Researcher: The target is a bacterial transcriptional regulator HTH-type FeoC domain-containing protein: MILTDIQVYLEKCGKISLAELALHFQMDANAMRPLLKRLIHKGRIRLMTGEKCTNCCNCASEMIEFYEWVGLSHS

The starting antibody Fv, numbered sequentially along each chain, is: VH: EVQLVESGGGLVQPGGSLRLSCAASGFTFSNYAMNWVRQAPGKGLEWVSWISKDSSSIYYADSVKGRFTISRDNAKNSLSLQMNSLRDEDTAVYYCARQAQLVNTAAFDVWGQGTTVTVSS VL: DIQMTQSPSSVSASVGDRVTITCRASQGISNDVAWYQQKPGKAPKFLIYAASSLASGVPSRFSGSGSGTDFTLTISSLQPEDFATYYCLQDYDPHDTFGGGTKVEIK

The predicted pose of the binder on its target:
């Protein structure tokens, strides 16, 4: 399923921009945001905005929405 | 013992402001996303707002967006809700609720006792 | 926002009865449903998550089922402590919504 594929790719990348996610999955960025919000809500990823990304997978754009894999954090 | 204790409720006139607080104890607060949920007298539950464990993401119900601000201070184990431009329909018991760290859920596993907000002219 | 239509709004039942409460989502939400019990003057109590998983300490007479749009909470043999109001919650997206509640009353 597309949500599982996005989650797996984010885990692999660690950090990636919305623009690069949309390009990789050939999806409109606005269509991706609801899927990413569900991953954020479940604690899999976090949103980072307004920061330059230096360690992202395929850092194509500066000062845009970035997502970072955080998995479940507890214990 | 895991506990959430709300405070700051009271009587306020329409258009007024009020700040609610929630004190957390008995668990590592900074590992949990947190929620506010309200219940009008004699009515059902209504989710109000959600904040991620590090405040990197915040969501609001449409009914409160632009008027309410959720925040947290992980060093003080506290969650807050700043409520501005209050309306009669904001009258409710306000609960602080912890998001469960269970597989495949964002449901709320621990609730406080609630604090009452009354908006009346 | 995803609407959760809960039914019935109330049910009168006797101790030992089987009680079934339903929620219907306005769109497919996979199994992203939780159930809560609330007694008057108290905070809600977490019963079920992921449609069918029992929360810690919840008696086995409570069960949940459903996927997609239609979900049920079942109490297999109603006990005196089960007279309460029950709510479903969708946690599919961040804008969580509750059903309207079902009051379970003593007949």
């Amino acid at each position: 399923m597309i949500l599982t594929d996005i989650q797996v790719y984010l885990e692999k990348c660690g950090k990636i921009s919305l623009a690069e996610l949309a390009l990789h999955f050939q999806m409109d960025a606005n269509a991706m945001r609801p899927l990413l919000k569900r991953l954020i809500h479940k604690g899999r990823i976090r949103l980072m905005t307004g920061e330059k990304c230096t360690n992202c997978c395929n850092c194509a754009s500066e000062m845009i929405e970035f997502y970072e894999w955080v998995g479940l954090s507890h214990s | 013992e895991v506990q959430l204790v709300e405070s700051g409720g009271g009587l306020v006139q329409p258009g007024g402001s009020l700040r609610l607080s929630c004190a957390a104890s008995g668990f590592t607060f900074s590992n949990y996303a947190m929620n506010w949920v309200r219940q009008a007298p004699g009515k059902g539950l209504e989710w109000v707002s959600w904040i991620s464990k590090d405040s990197s993401s915040i969501y609001y119900a449409d009914s409160v967006k632009g008027r309410f601000t959720i925040s947290r201070d992980n060093a003080k184990n506290s969650l807050s809700l700043q409520m501005n431009s209050l309306r009669d329909e904001d009258t409710a018991v306000y609960y602080c609720a912890r998001q469960a760290q269970l597989v495949n859920t964002a449901a709320f596993d621990v609730w406080g006792q609630g604090t009452t907000v009354t908006v009346s002219s | 926002d995803i609407q959760m239509t809960q039914s019935p709004s109330s049910v009168s039942a006797s101790v030992g009865d089987r009680v079934t409460i339903t929620c219907r989502a306005s769109q497919g939400i996979s199994n992203d449903v939780a159930w809560y019990q609330q007694k008057p003057g108290k905070a809600p109590k977490f019963l079920i998550y992921a449609a069918s998983s029992l929360a810690s300490g919840v008696p086995s007479r409570f069960s949940g089922s459903g996927s997609g749009t239609d979900f049920t909470l079942t109490i297999s043999s109603l006990q005196p402590e089960d007279f309460a109001t029950y709510y479903c919650l969708q946690d599919y997206d961040p804008h969580d919504t509750f059903g309207g509640g079902t009051k379970v009353e003593i007949k």

Modeller: All the structures and changes in binding here are predictions, not measurements.

Researcher: Is the binder weaker or stronger with heavy Q101→P?

Modeller: Much weaker, by prediction. Heavy Q101, in CDR-H3, hydrogen-bonds to the backbone of target S73. Proline cannot donate that bond and restricts the loop's shape, either of which may matter, but the mutant has no reliable pose to inspect. The starting design remains the current lead.

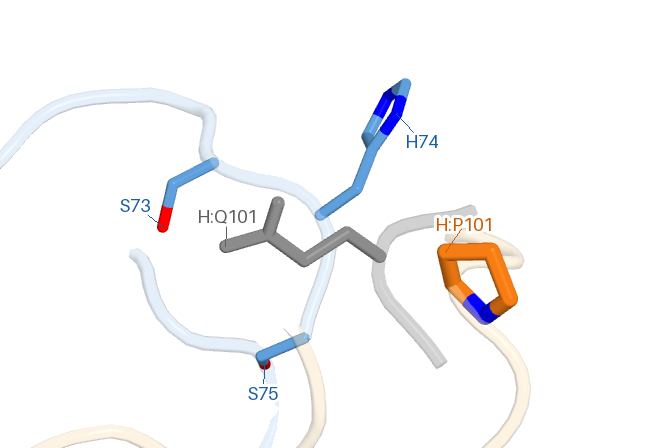
Heavy Q101→P beside target S73, H74 and S75, with the old side chain gray, the new one orange and target residues blue. The close-ups each come from a single predicted structure, whose polar contacts are dashed; the text counts only contacts that most of the models share.

Researcher: Does the heavy S57→R mutant bind less well than the current lead?

Modeller: Yes, it is predicted to bind far less well. Heavy S57, in CDR-H2, only grazes target I40 and L47. With arginine, the binder cannot be placed with confidence. A long, charged side chain may fit poorly beside these hydrophobic residues.

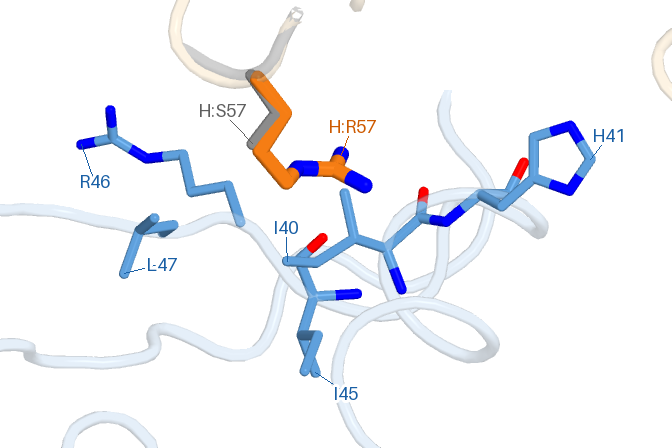
Heavy S57→R, laid onto the earlier design's pose, near target I40, H41, R46 and L47.

Researcher: Where does heavy D54→Y stand relative to the current lead?

Modeller: Far behind in predicted binding. Heavy D54, also in CDR-H2, forms a salt bridge with target R46. Tyrosine removes the negative charge and adds a bulky ring. Losing the charge pair is a likely cause, though the mutant's binding geometry is uncertain.

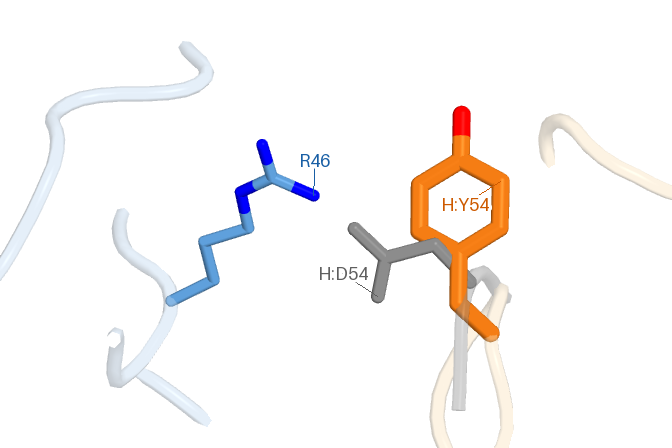
Heavy D54→Y beside target R46.

Researcher: How do heavy Y59→F and light N31→S together change affinity?

Modeller: They are predicted to raise it, and both enter the current lead. Heavy Y59, in CDR-H2, rests against target K37, while phenylalanine packs against K37, I40 and H41. Dropping the hydroxyl may let the ring settle more fully onto that helix. Light position 31, in CDR-L1, has no persistent target contact with either residue. The contacts point toward the heavy replacement, but neither is tested alone, so the gain belongs to the pair.

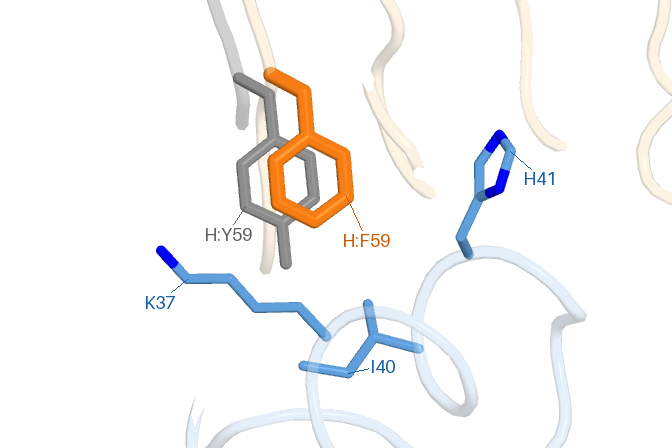
Heavy Y59→F with target K37, I40 and H41.

Researcher: Would you class light Y92→Q as a stronger binder, a weaker binder or no change?

Modeller: A much weaker binder, as modelled. Light Y92, in CDR-L3, holds target R38 through a backbone hydrogen bond, a further hydrogen bond and packing. The mutant gives no dependable pose. Glutamine can form hydrogen bonds too, so what it lacks may be the broad aromatic face that suits an arginine.

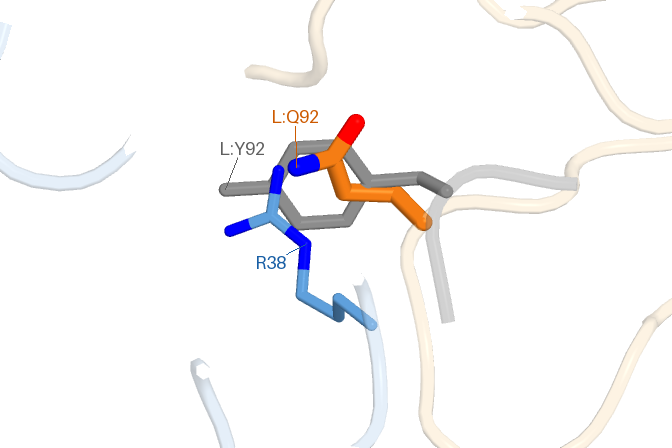
Light Y92→Q, laid onto the earlier design's pose, beside target R38.

Researcher: Does combining heavy S57→G with light D93→S weaken the interaction?

Modeller: Yes, the computed interaction weakens, and neither replacement is kept. Glycine gives up the faint contact of heavy S57 with target I40 and L47. In CDR-L3, light D93 skims target H41, and serine skims R38 and H41. Such marginal contacts explain little. Glycine might loosen CDR-H2, but the loss cannot be assigned to either replacement.

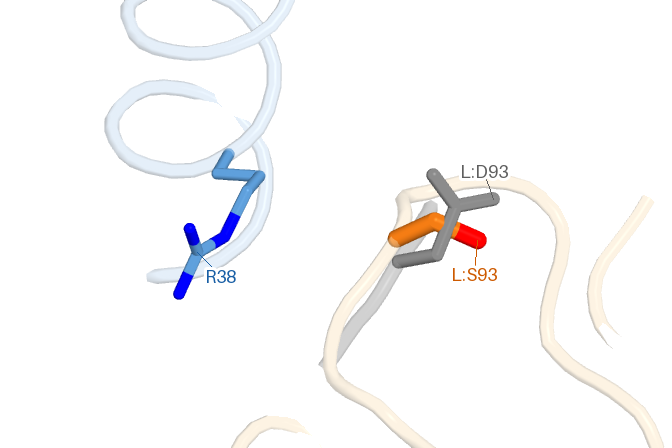
Light D93→S near target R38.

Researcher: Weaker or stronger with light D96→Y?

Modeller: Far weaker in the prediction. Light D96, in CDR-L3, hardly reaches target H41, whereas tyrosine hydrogen-bonds to it and packs against it. However, heavy A106 loses its packing against H41, and light D91 loses both its backbone hydrogen bond and its salt bridge to target K42. The large ring seems to make its own contacts at its neighbours' expense.

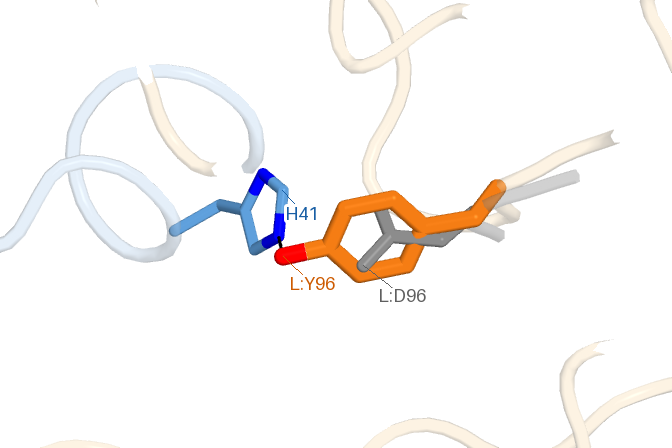
Light D96→Y beside target H41.

Researcher: Does light D96→N bind less well than the current lead?

Modeller: No, it is expected to bind about as well, and the lead keeps aspartate. Asparagine is similar in size and just as marginal against target H41. Heavy A106 gains packing against target K42, while light D91 loses its salt bridge to that lysine. The charge at light position 96 appears dispensable at this side-chain length.

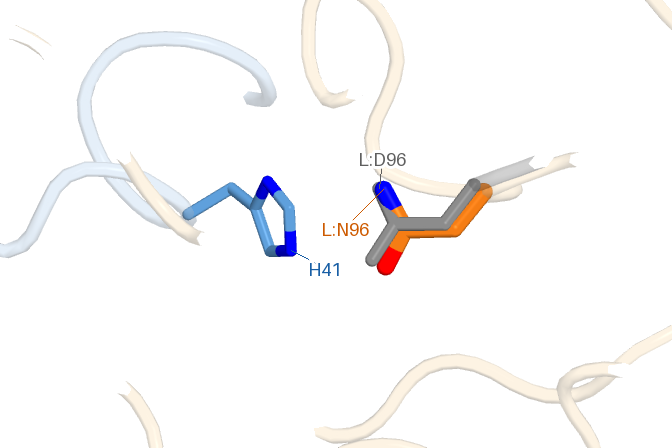
Light D96→N beside target H41.

Researcher: Where does heavy F108→M stand against the current lead?

Modeller: Ahead in predicted binding, so it is carried forward. Neither residue at this CDR-H3 position keeps a steady contact with the target, but nearby heavy A106 gains packing against target K42. Flexible methionine may let the loop sit differently. That same contact appears with light D96→N without a net benefit, so it is at most a partial explanation.

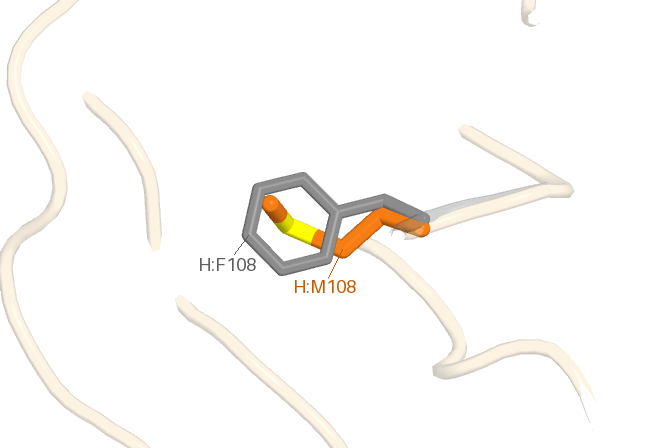
Heavy F108→M, with no target residue close enough to be drawn.

Researcher: With heavy M108 in place, how does light D96→N change affinity?

Modeller: It leaves predicted affinity about the same, so aspartate stays. Both side chains only brush target H41, and this time no contacts shift elsewhere. The short acid and its neutral amide look interchangeable in both backgrounds.

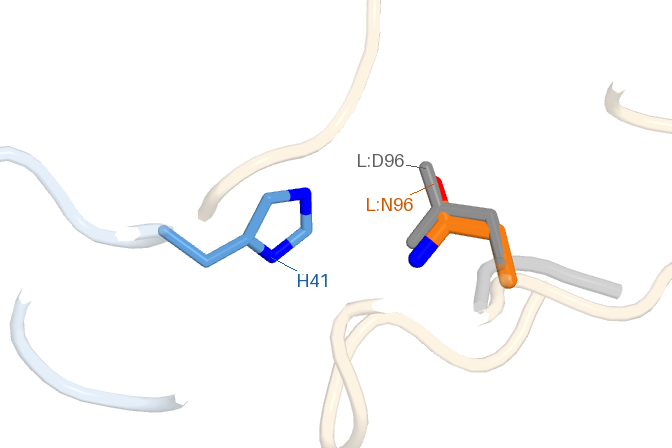
Light D96→N with target H41.

Researcher: How would you class heavy W50→N: stronger, weaker or unchanged?

Modeller: Much weaker, as computed. Heavy W50, in CDR-H2, lies against target I40 and H41, while asparagine makes no lasting contact. Packing is also lost between heavy F59 and target K37, and between light P94 and target R38. Heavy K53 now packs against target V70 and hydrogen-bonds to its backbone, and heavy Q101 meets target L72. These gains apparently cannot replace a large ring covering the helix.

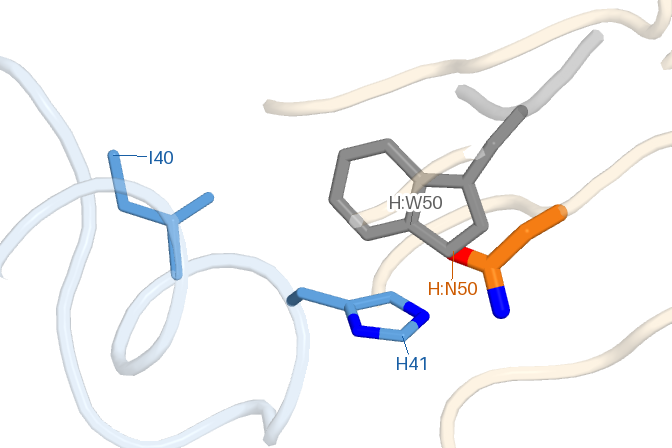
Heavy W50→N beside target I40 and H41.

Researcher: Does light D96→E weaken the interaction?

Modeller: No, the predicted interaction tightens, and this mutant becomes the current lead. Where aspartate scarcely meets target H41, glutamate hydrogen-bonds to it and packs against it, with nothing lost elsewhere. Its extra methylene probably supplies the reach that aspartate and asparagine lack, without the disruptive bulk of tyrosine.

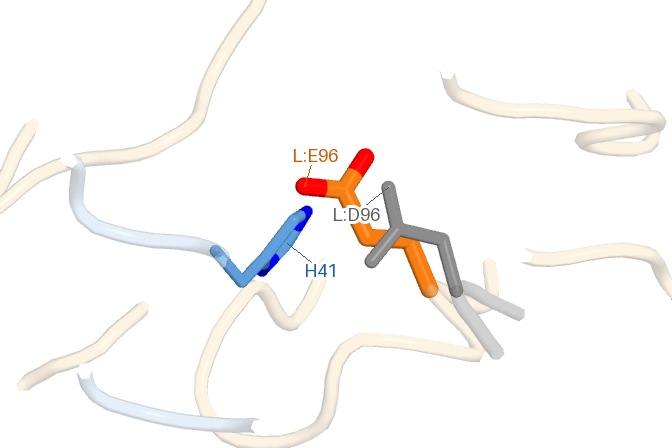
Light D96→E beside target H41.

Researcher: Is the binder weaker or stronger with light P94→A?

Modeller: Weaker, by prediction. Light P94, in CDR-L3, sits against target K37, R38 and H41. Alanine retains K37 and H41 but loses R38, and a new hydrogen bond between light H95 and target K37 does not appear to compensate. Proline's ring may provide both packing surface and a stiffer loop.

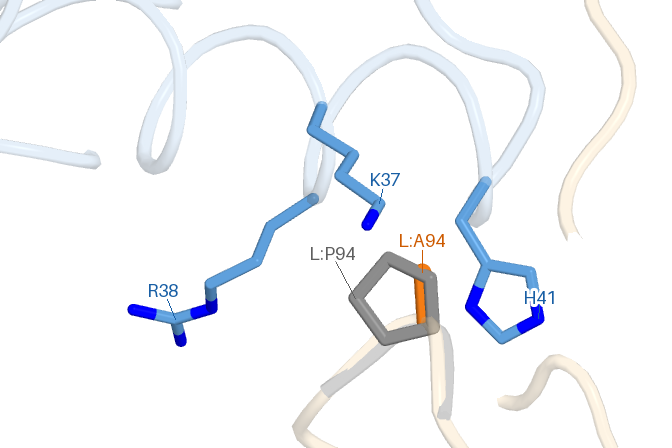
Light P94→A with target K37, R38 and H41.

Researcher: Does the mutant with heavy D54→T and light P94→T bind less well than the current lead?

Modeller: Yes, far less well in the model. Heavy T54 has only a glancing contact with target R46 in place of the salt bridge. Light T94 keeps target K37 and H41 but loses R38. Elsewhere, heavy F59 gains packing against target H41 and light D91 gains a salt bridge to target K42, while heavy A106 loses its packing against that lysine. Each replacement gives up a contact, and this mutant cannot separate their costs.

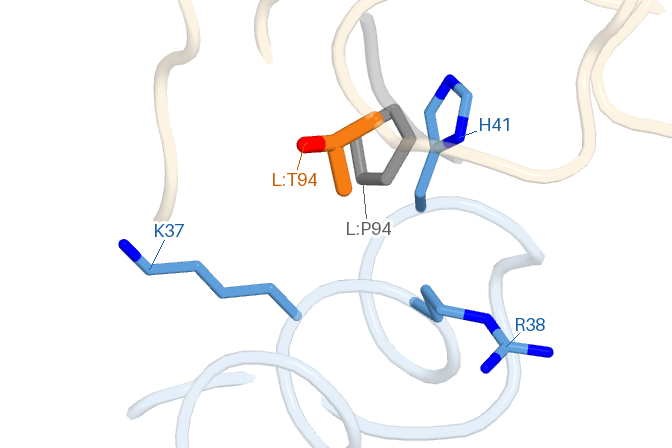
Light P94→T with target K37, R38 and H41.

Researcher: Where does light P94→T alone stand relative to the current lead?

Modeller: Far behind in computed binding. The binder adopts a different pose, with threonine against target L3 instead of K37, R38 and H41. This replacement is therefore enough for a large predicted loss, though that does not show heavy D54→T to be harmless. Threonine's branched, polar side chain may suit the original site even less than alanine does.

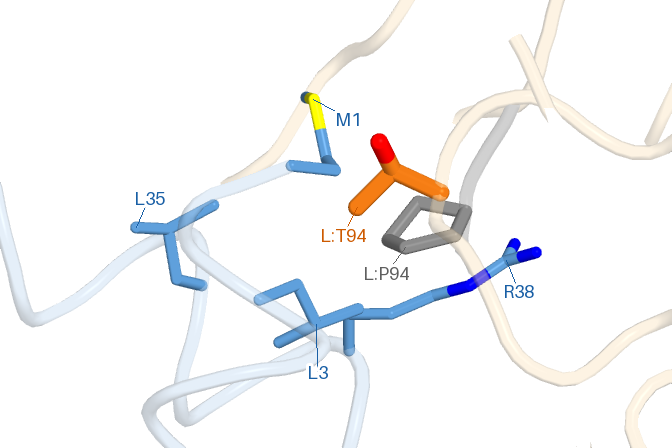
Light P94→T, with the old binder laid onto the new pose, near target M1, L3, L35 and R38.

Researcher: How does heavy W50→I change affinity?

Modeller: It is expected to lower it sharply. Tryptophan covers target I40 and H41, and with isoleucine no trustworthy pose emerges. Since both asparagine and isoleucine fare badly, hydrophobicity alone seems insufficient, and the size and flatness of the indole probably matter.

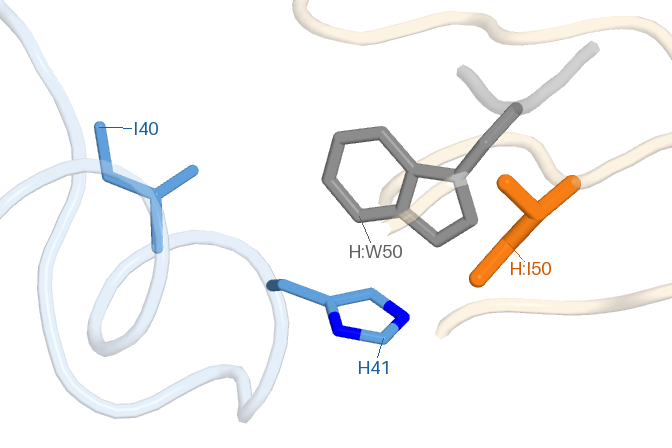
Heavy W50→I beside target I40 and H41.

Researcher: Which design is best overall?

Modeller: The one carrying heavy Y59→F and F108→M with light N31→S and D96→E. Its predicted binding is far better than that of the start, and its interface is modelled with moderate confidence. Its sequence is: VH: EVQLVESGGGLVQPGGSLRLSCAASGFTFSNYAMNWVRQAPGKGLEWVSWISKDSSSIFYADSVKGRFTISRDNAKNSLSLQMNSLRDEDTAVYYCARQAQLVNTAAMDVWGQGTTVTVSS VL: DIQMTQSPSSVSASVGDRVTITCRASQGISSDVAWYQQKPGKAPKFLIYAASSLASGVPSRFSGSGSGTDFTLTISSLQPEDFATYYCLQDYDPHETFGGGTKVEIK

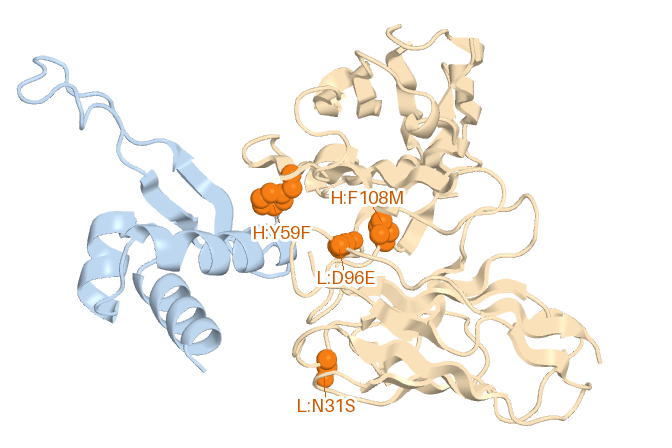
The whole final complex, with the target pale blue, the binder pale orange and side chains that differ from the start as orange spheres.

Researcher: What does this target want from a binder?

Modeller: The predictions favor close coverage of the target helix from K37 to K42, much of it by rings. Heavy W50 lies against target I40 and H41, heavy F59 against K37 and I40, light Y92 against R38, and light P94 against K37, R38 and H41. Small heavy A106 fits against target H41 and K42, while heavy V103 meets target L72 in a loop.

They also favor acidic partners for the target's basic residues: heavy D54 pairs with R46, and light D32 with K42, to which light D91 adds a backbone hydrogen bond. Heavy Q99 hydrogen-bonds to the backbone of target H41, and light position 96 does best with glutamate, which is long enough to reach that histidine yet slender. Away from direct contact, methionine is preferred to phenylalanine at heavy position 108.

They argue against shrinking heavy W50, removing the ring of light Y92 or P94, or giving up the acid at heavy D54. Proline at heavy position 101 and arginine at heavy position 57 are also disfavored, as is tyrosine at light position 96, where a new contact comes with the loss of existing ones.